The target is a Death-on-curing family protein from Gammaproteobacteria.

Target sequence: MDMRKIKMLTIEEVIKIHDDILNNSGGLAGLSLYKSLEAALNRAENYSFYEEVNDLFEIASIYCIAIAQGHLFNDGNKRTAFSVMYNFLEINGYELEAKSKIIVDVMLKVAEKKLTKKELSKWIKENVLTKIIRKQIIQ

Starting nanobody, numbered sequentially along the chain: QVQLVESGGGLVQPGGRLRLSCAASGFTSDINIMQWYRQSPGTERELVAAINPFNGRADYGDSVKGRFTISRDNAKTTVYLEMNSLKPEDTATYYCSADAGSRQYWGRGTQVTVSS

Every structure and every effect on binding described here comes from computation, not from experiment.

## Step 1: D30P and D59E

The starting nanobody is the first baseline. Its D30, in CDR1, grazes target K125, and its D59, in CDR2, rests against target I132. With D30P and D59E together, predicted affinity falls sharply, and the model cannot place the binder with confidence. Proline may distort the loop, or the longer acid may fit poorly; the pair does not tell us which.

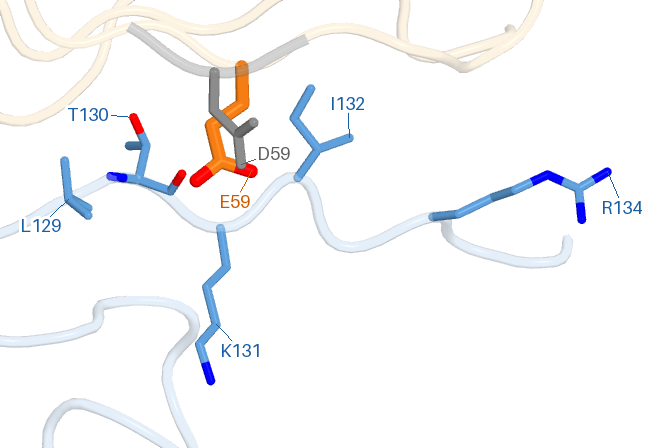
Binder mutation D59E, with the old side chain gray, the new one orange, and target residues, including I132 and R134, blue. Each close-up shows one of several predicted models, with close polar atoms joined by dashes; the text follows the consensus of the predictions, so the two can differ.

## Step 2: N52Y and D59G

In CDR2, binder N52 hydrogen-bonds to the backbone of target K125 and V128, while D59 contacts target I132. The N52Y and D59G variant is far less likely to bind, by the model, and has no reliable pose. A bulky ring probably cannot reproduce the bonds of a compact amide, though removing the side chain at 59 may also matter.

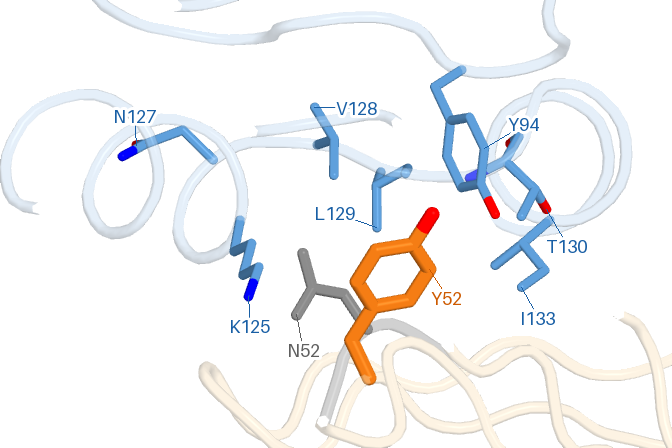
Binder N52Y near target K125, N127 and V128.

## Step 3: N55R and D99S

Binder N55 lies against target E126 and bonds to its backbone; D99, in CDR3, forms a salt bridge with target R4. N55R and D99S greatly reduce predicted binding, leaving the pose uncertain. Serine cannot supply the charge that pairs with R4, and arginine may be too long for the backbone bond. Either could account for the loss.

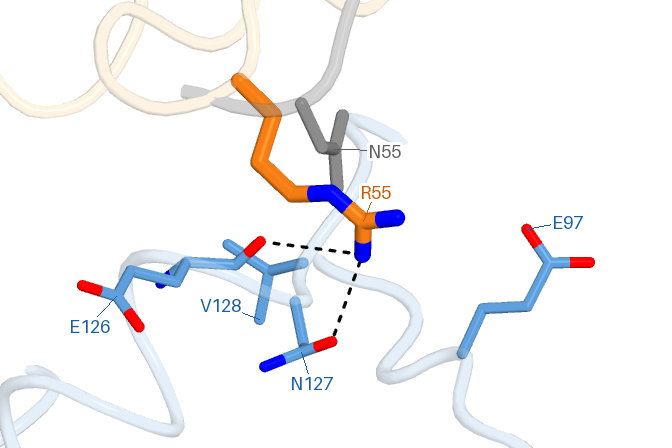
Binder N55R near target E97, E126 and N127.

## Step 4: F54E

The ring of binder F54, in CDR2, leans on target K125. Predicted affinity falls with F54E, and no dependable pose emerges. An acid beside a lysine looks attractive, but much of a lysine side chain is hydrocarbon, which suits a nonpolar partner. The neighboring target E126 could also repel the new charge.

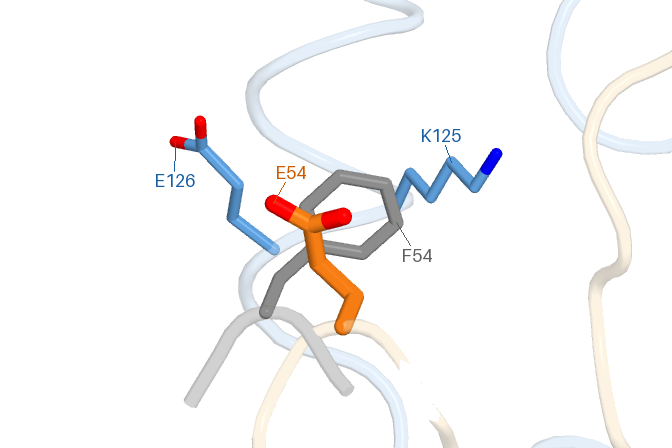
Binder F54E beside target K125 and E126.

## Step 5: D59F and Y105D

Binder D59 touches target I132, and Y105, in CDR3, lies against target M1. Combining D59F with Y105D makes the design much less likely to bind, by the model, which finds no convincing arrangement. Aspartate is a poor partner for a greasy methionine, and phenylalanine may crowd position 59, but their effects cannot be separated.

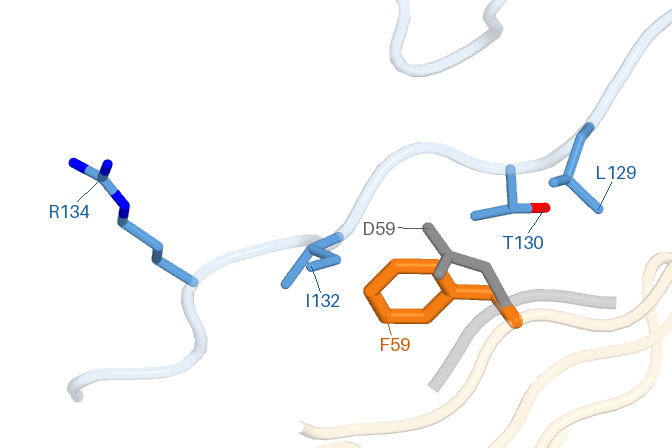
Binder D59F near target L129, I132 and R134.

## Step 6: R57E

Binder R57, in CDR2, runs along target L129 and hydrogen-bonds to the backbone of target E97. R57E reduces predicted binding, and the pose becomes uncertain. The charge reversal likely costs that bond and brings an acid toward the target's acidic E95 and E97.

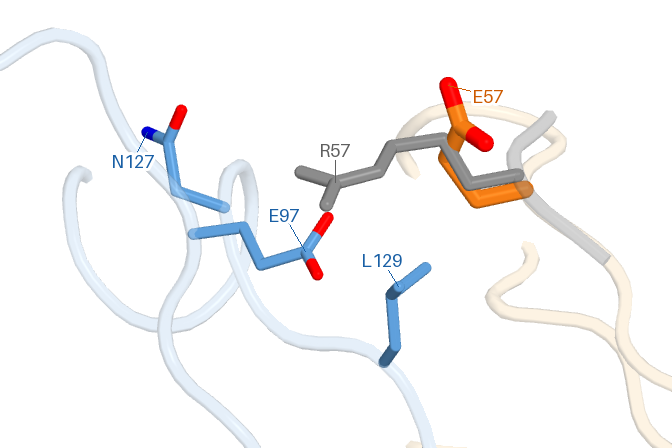
Binder R57E near target E97, N127 and L129.

## Step 7: D30E

D30E lengthens the binder acid that just reaches target K125. Predicted binding is essentially unchanged. E30 makes no lasting contact, suggesting that this side chain contributes little. The pose shifts, bringing binder I33 against target V128 and L129 and binder L47 against target T130, with no net benefit. The starting design remains the baseline.

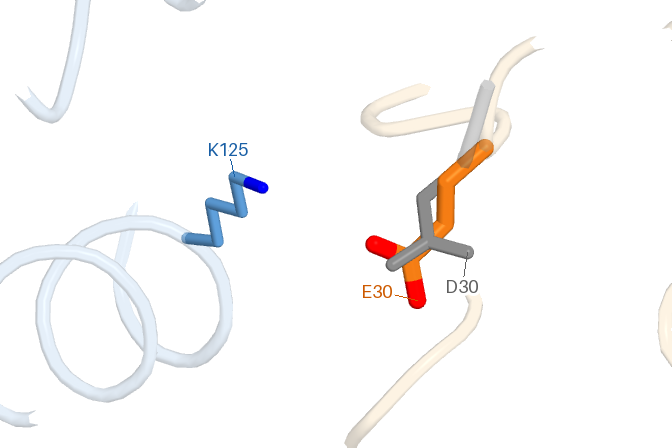
Binder D30E and target K125.

## Step 8: Q35N

Binder Q35, at the end of CDR1, only brushes target R4. With the shorter amide of Q35N, predicted affinity rises, and this becomes the baseline.

N35 hydrogen-bonds to target T130. Binder I33 and L47 gain the same contacts as in step 7, while F54 loses its packing on target K125. Since those gains brought no benefit before, the new hydrogen bond is the likelier explanation.

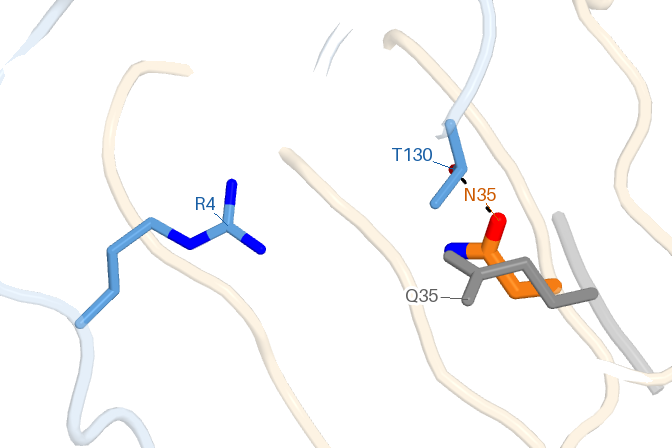
Binder Q35N with target R4 and T130.

## Step 9: G101R and Q104E

In the new baseline's CDR3, G101 sits lightly against target D55, F57 and Y94, and Q104 skims target M1, D2 and R4. Predicted binding is severely reduced by G101R with Q104E, and no trustworthy pose remains. Light contact need not mean spare room: glycine may permit a close approach that arginine blocks. The new acid near target D2 is another suspect.

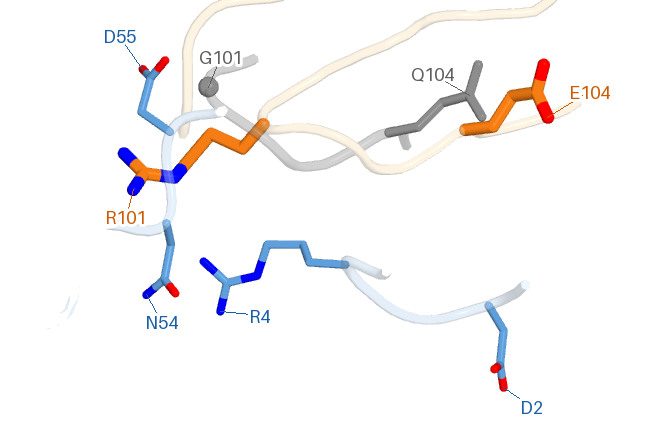
Binder G101R and Q104E near target D2, R4, N54 and D55.

## Step 10: N52L and F54P

Binder N52 still bonds to the backbone of target K125 and V128, and F54 now rests on target E126. Under N52L and F54P, predicted affinity falls steeply, and the model settles on no clear pose. Leucine is close to asparagine in size, but its side chain cannot hydrogen-bond. Proline may additionally reshape CDR2, so the loss cannot be assigned to position 52 alone.

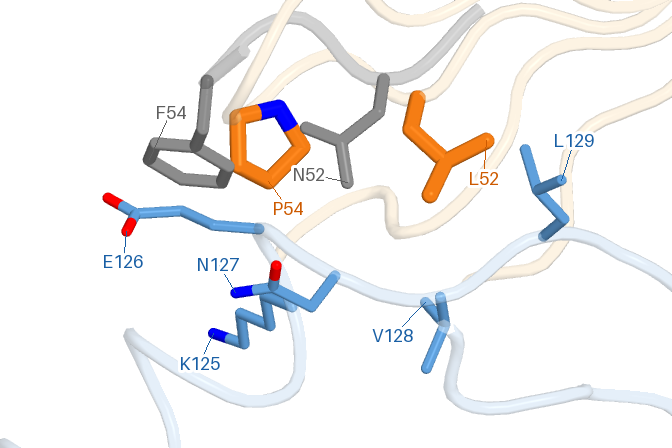
Binder N52L and F54P along target residues K125 to L129.

## Step 11: D59L

In this baseline, binder D59 both contacts target I132 and forms a salt bridge with target R134. D59L is less likely to bind, by the model.

Leucine packs against target L129 and I132, but the salt bridge is gone and binder A50 loses contact with L129. Binder F54 regains target K125, and R57 bonds to the backbone of target E97. These gains apparently do not make up for putting a branched, nonpolar group in the acid's place.

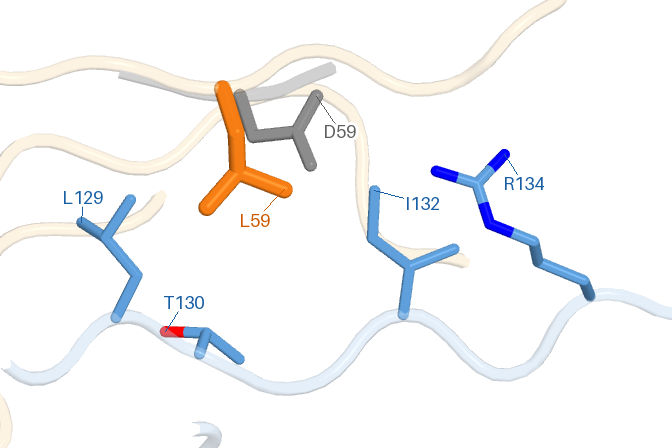
Binder D59L with target L129, I132 and R134.

## Step 12: S102R and R103K

In CDR3, binder S102 hydrogen-bonds to the backbone of target N54, D55 and L56, while R103 hardly reaches target D2. S102R and R103K together improve predicted binding, and both join Q35N in the baseline.

R102 lies against target M3, I6 and N54 and bonds to the backbone of target R4, including through its own backbone. K103 contacts target M1 and M3. The long hydrocarbon stems of these residues plausibly suit the target's nonpolar N-terminal side chains, though the credit belongs to the pair.

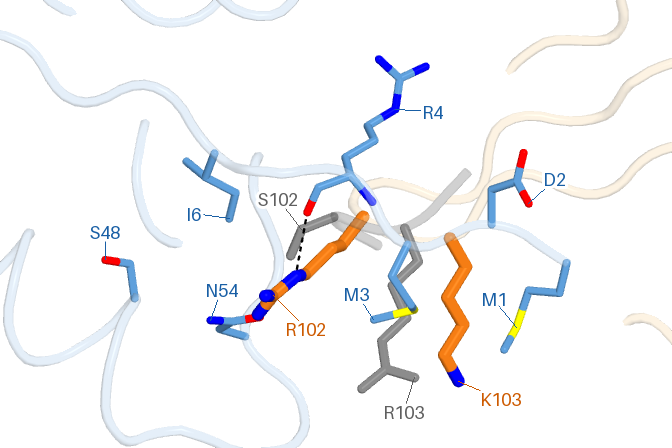
Binder S102R and R103K with target M1, M3, R4, I6 and N54.

## Step 13: N55Y

Binder N55 holds the backbone of target E126 by a hydrogen bond. Predicted affinity falls a long way with N55Y.

Tyrosine stacks against target E126 and N127 but loses that bond. Binder R57 also loses its packing on target E97, while D62 gains contact with target R134. Added surface seems a poor substitute for a well-placed amide, which also fits the result with arginine in step 3.

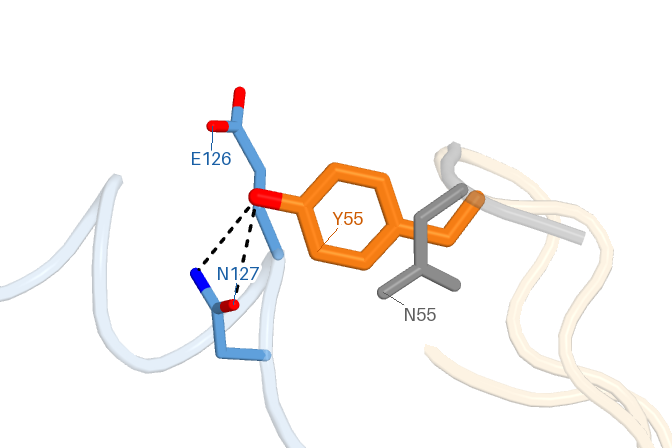
Binder N55Y beside target E126 and N127.

## Step 14: F54D

F54D puts a short acid in place of the binder ring resting on target E126. Predicted binding is reduced.

D54 scarcely contacts target K125 or E126. Binder R57 loses a salt bridge with target E97 and gains a bond to the backbone of target N127. Both acids have now fared worse at 54, suggesting that lost nonpolar contact, or repulsion from E126, outweighs any attraction to K125.

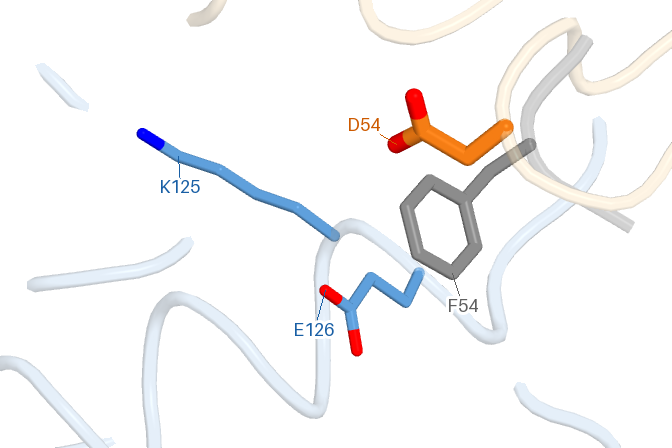
Binder F54D beside target K125 and E126.

## Step 15: I33W and R57I

Binder I33, in CDR1, nestles against target Y94, V128, L129 and T130. R57 forms salt bridges with target E95 and E97 and lies along L129. By the model, I33W with R57I is far less likely to bind, and its pose is unresolved. Tryptophan may be too large for this spot, and isoleucine cannot pair with the acids; either or both may be responsible.

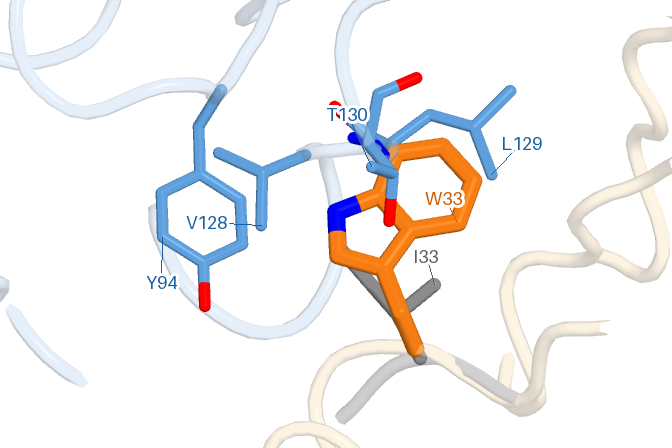
Binder I33W, with the variant laid onto the earlier design's pose, near target Y94, V128, L129 and T130.

## Step 16: I33N

I33N places a polar amide where the binder's isoleucine meets target Y94, V128, L129 and T130. Predicted affinity rises, and the mutation is added to the baseline.

N33 hydrogen-bonds to the backbone of target V128 and T130 and to the T130 side chain, while keeping contact with L129. Neighboring binder N32 now bonds to target Y94 and packs against Y94 and V128. This target strand evidently offers polar backbone groups that a small amide can satisfy and isoleucine cannot.

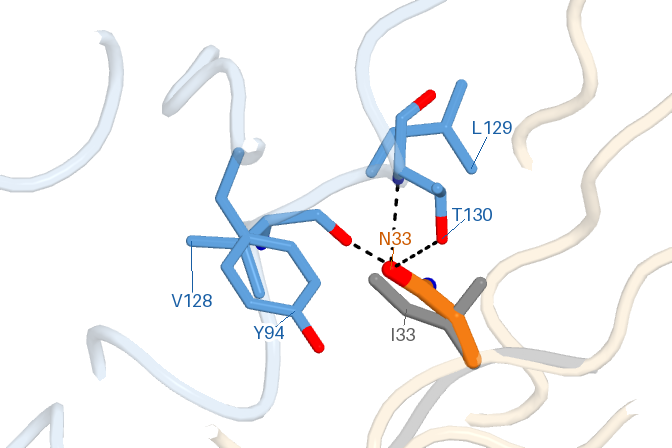
Binder I33N with target Y94, V128, L129 and T130.

## Step 17: F54M and D59S

Binder F54 now rests on both target K125 and E126, and D59 keeps its I132 contact and R134 salt bridge. F54M with D59S leaves predicted binding about the same, and the baseline stays.

Methionine preserves the ring's contacts, consistent with a preference for nonpolar bulk at 54. Serine only grazes target L129, T130 and I132, and binder N32 loses packing on target Y94, K125 and V128. Unless methionine compensates, the salt bridge is dispensable here, so leucine's cost in step 11 may reflect its shape or nonpolar character.

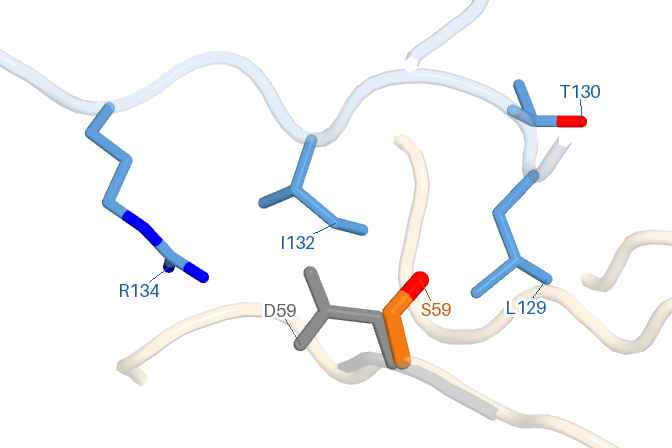
Binder D59S near target L129, T130, I132 and R134.

## Step 18: K103T

Binder K103 lies against target M1 and M3. With K103T, predicted affinity holds roughly steady, and the baseline keeps lysine. Threonine retains only the M1 contact. Neither length nor charge seems essential at 103, which hints that R102 matters more in the pair from step 12.

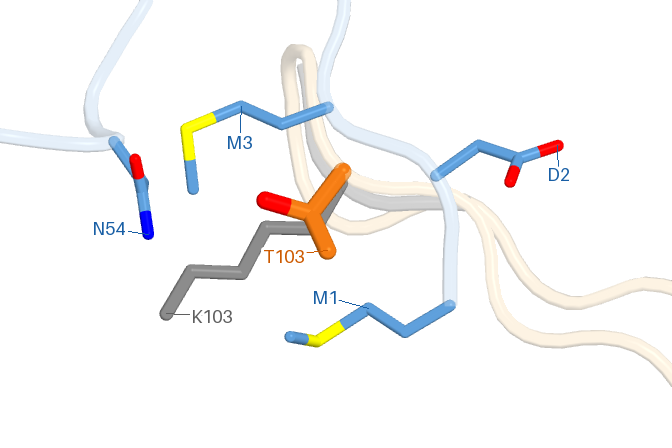
Binder K103T near target M1, D2 and M3.

## What this target wants

The best design is the baseline from step 16, carrying I33N, Q35N, S102R and R103K. Its predicted binding is greatly improved over the start, and its interface is modelled with confidence.

Final sequence: QVQLVESGGGLVQPGGRLRLSCAASGFTSDINNMNWYRQSPGTERELVAAINPFNGRADYGDSVKGRFTISRDNAKTTVYLEMNSLKPEDTATYYCSADAGRKQYWGRGTQVTVSS

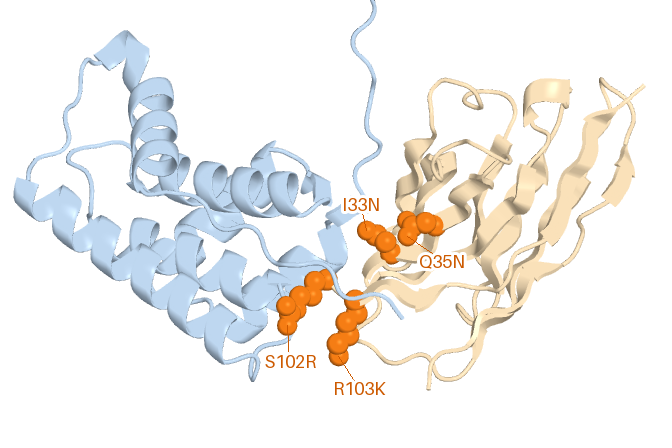
The whole final complex, with the target pale blue, the binder pale orange and side chains that differ from the start as orange spheres.

The predictions favor small amides facing the target from K125 to T130. Binder N33, N52 and N55 bond to its backbone, and N33 and N35 bond to the T130 side chain. Single mutations support asparagine at 33, 35 and 55; the evidence at 52 comes only from pairs.

Around this core, they favor a nonpolar side chain at binder 54, against target K125 and E126, and arginine at 57, facing target E95 and E97. Binder 59, near target I132 and R134, appears to suit a small polar residue: aspartate, or serine alongside M54.

CDR3 holds the target's N-terminus. Here the favored design pairs binder D99 with target R4, keeps glycine at 101, lays R102 against target M3 and I6, and rests Y105 on target M1. These positions were changed only in pairs, so their individual importance is less certain. Binder 30 and 103 tolerate the substitutions tested singly.

The predictions argue against acids at binder 54 or 57, tyrosine at 55 and leucine at 59. More tentatively, they discourage bulky residues at 33, 52 and 101, and prolines at 30 and 54.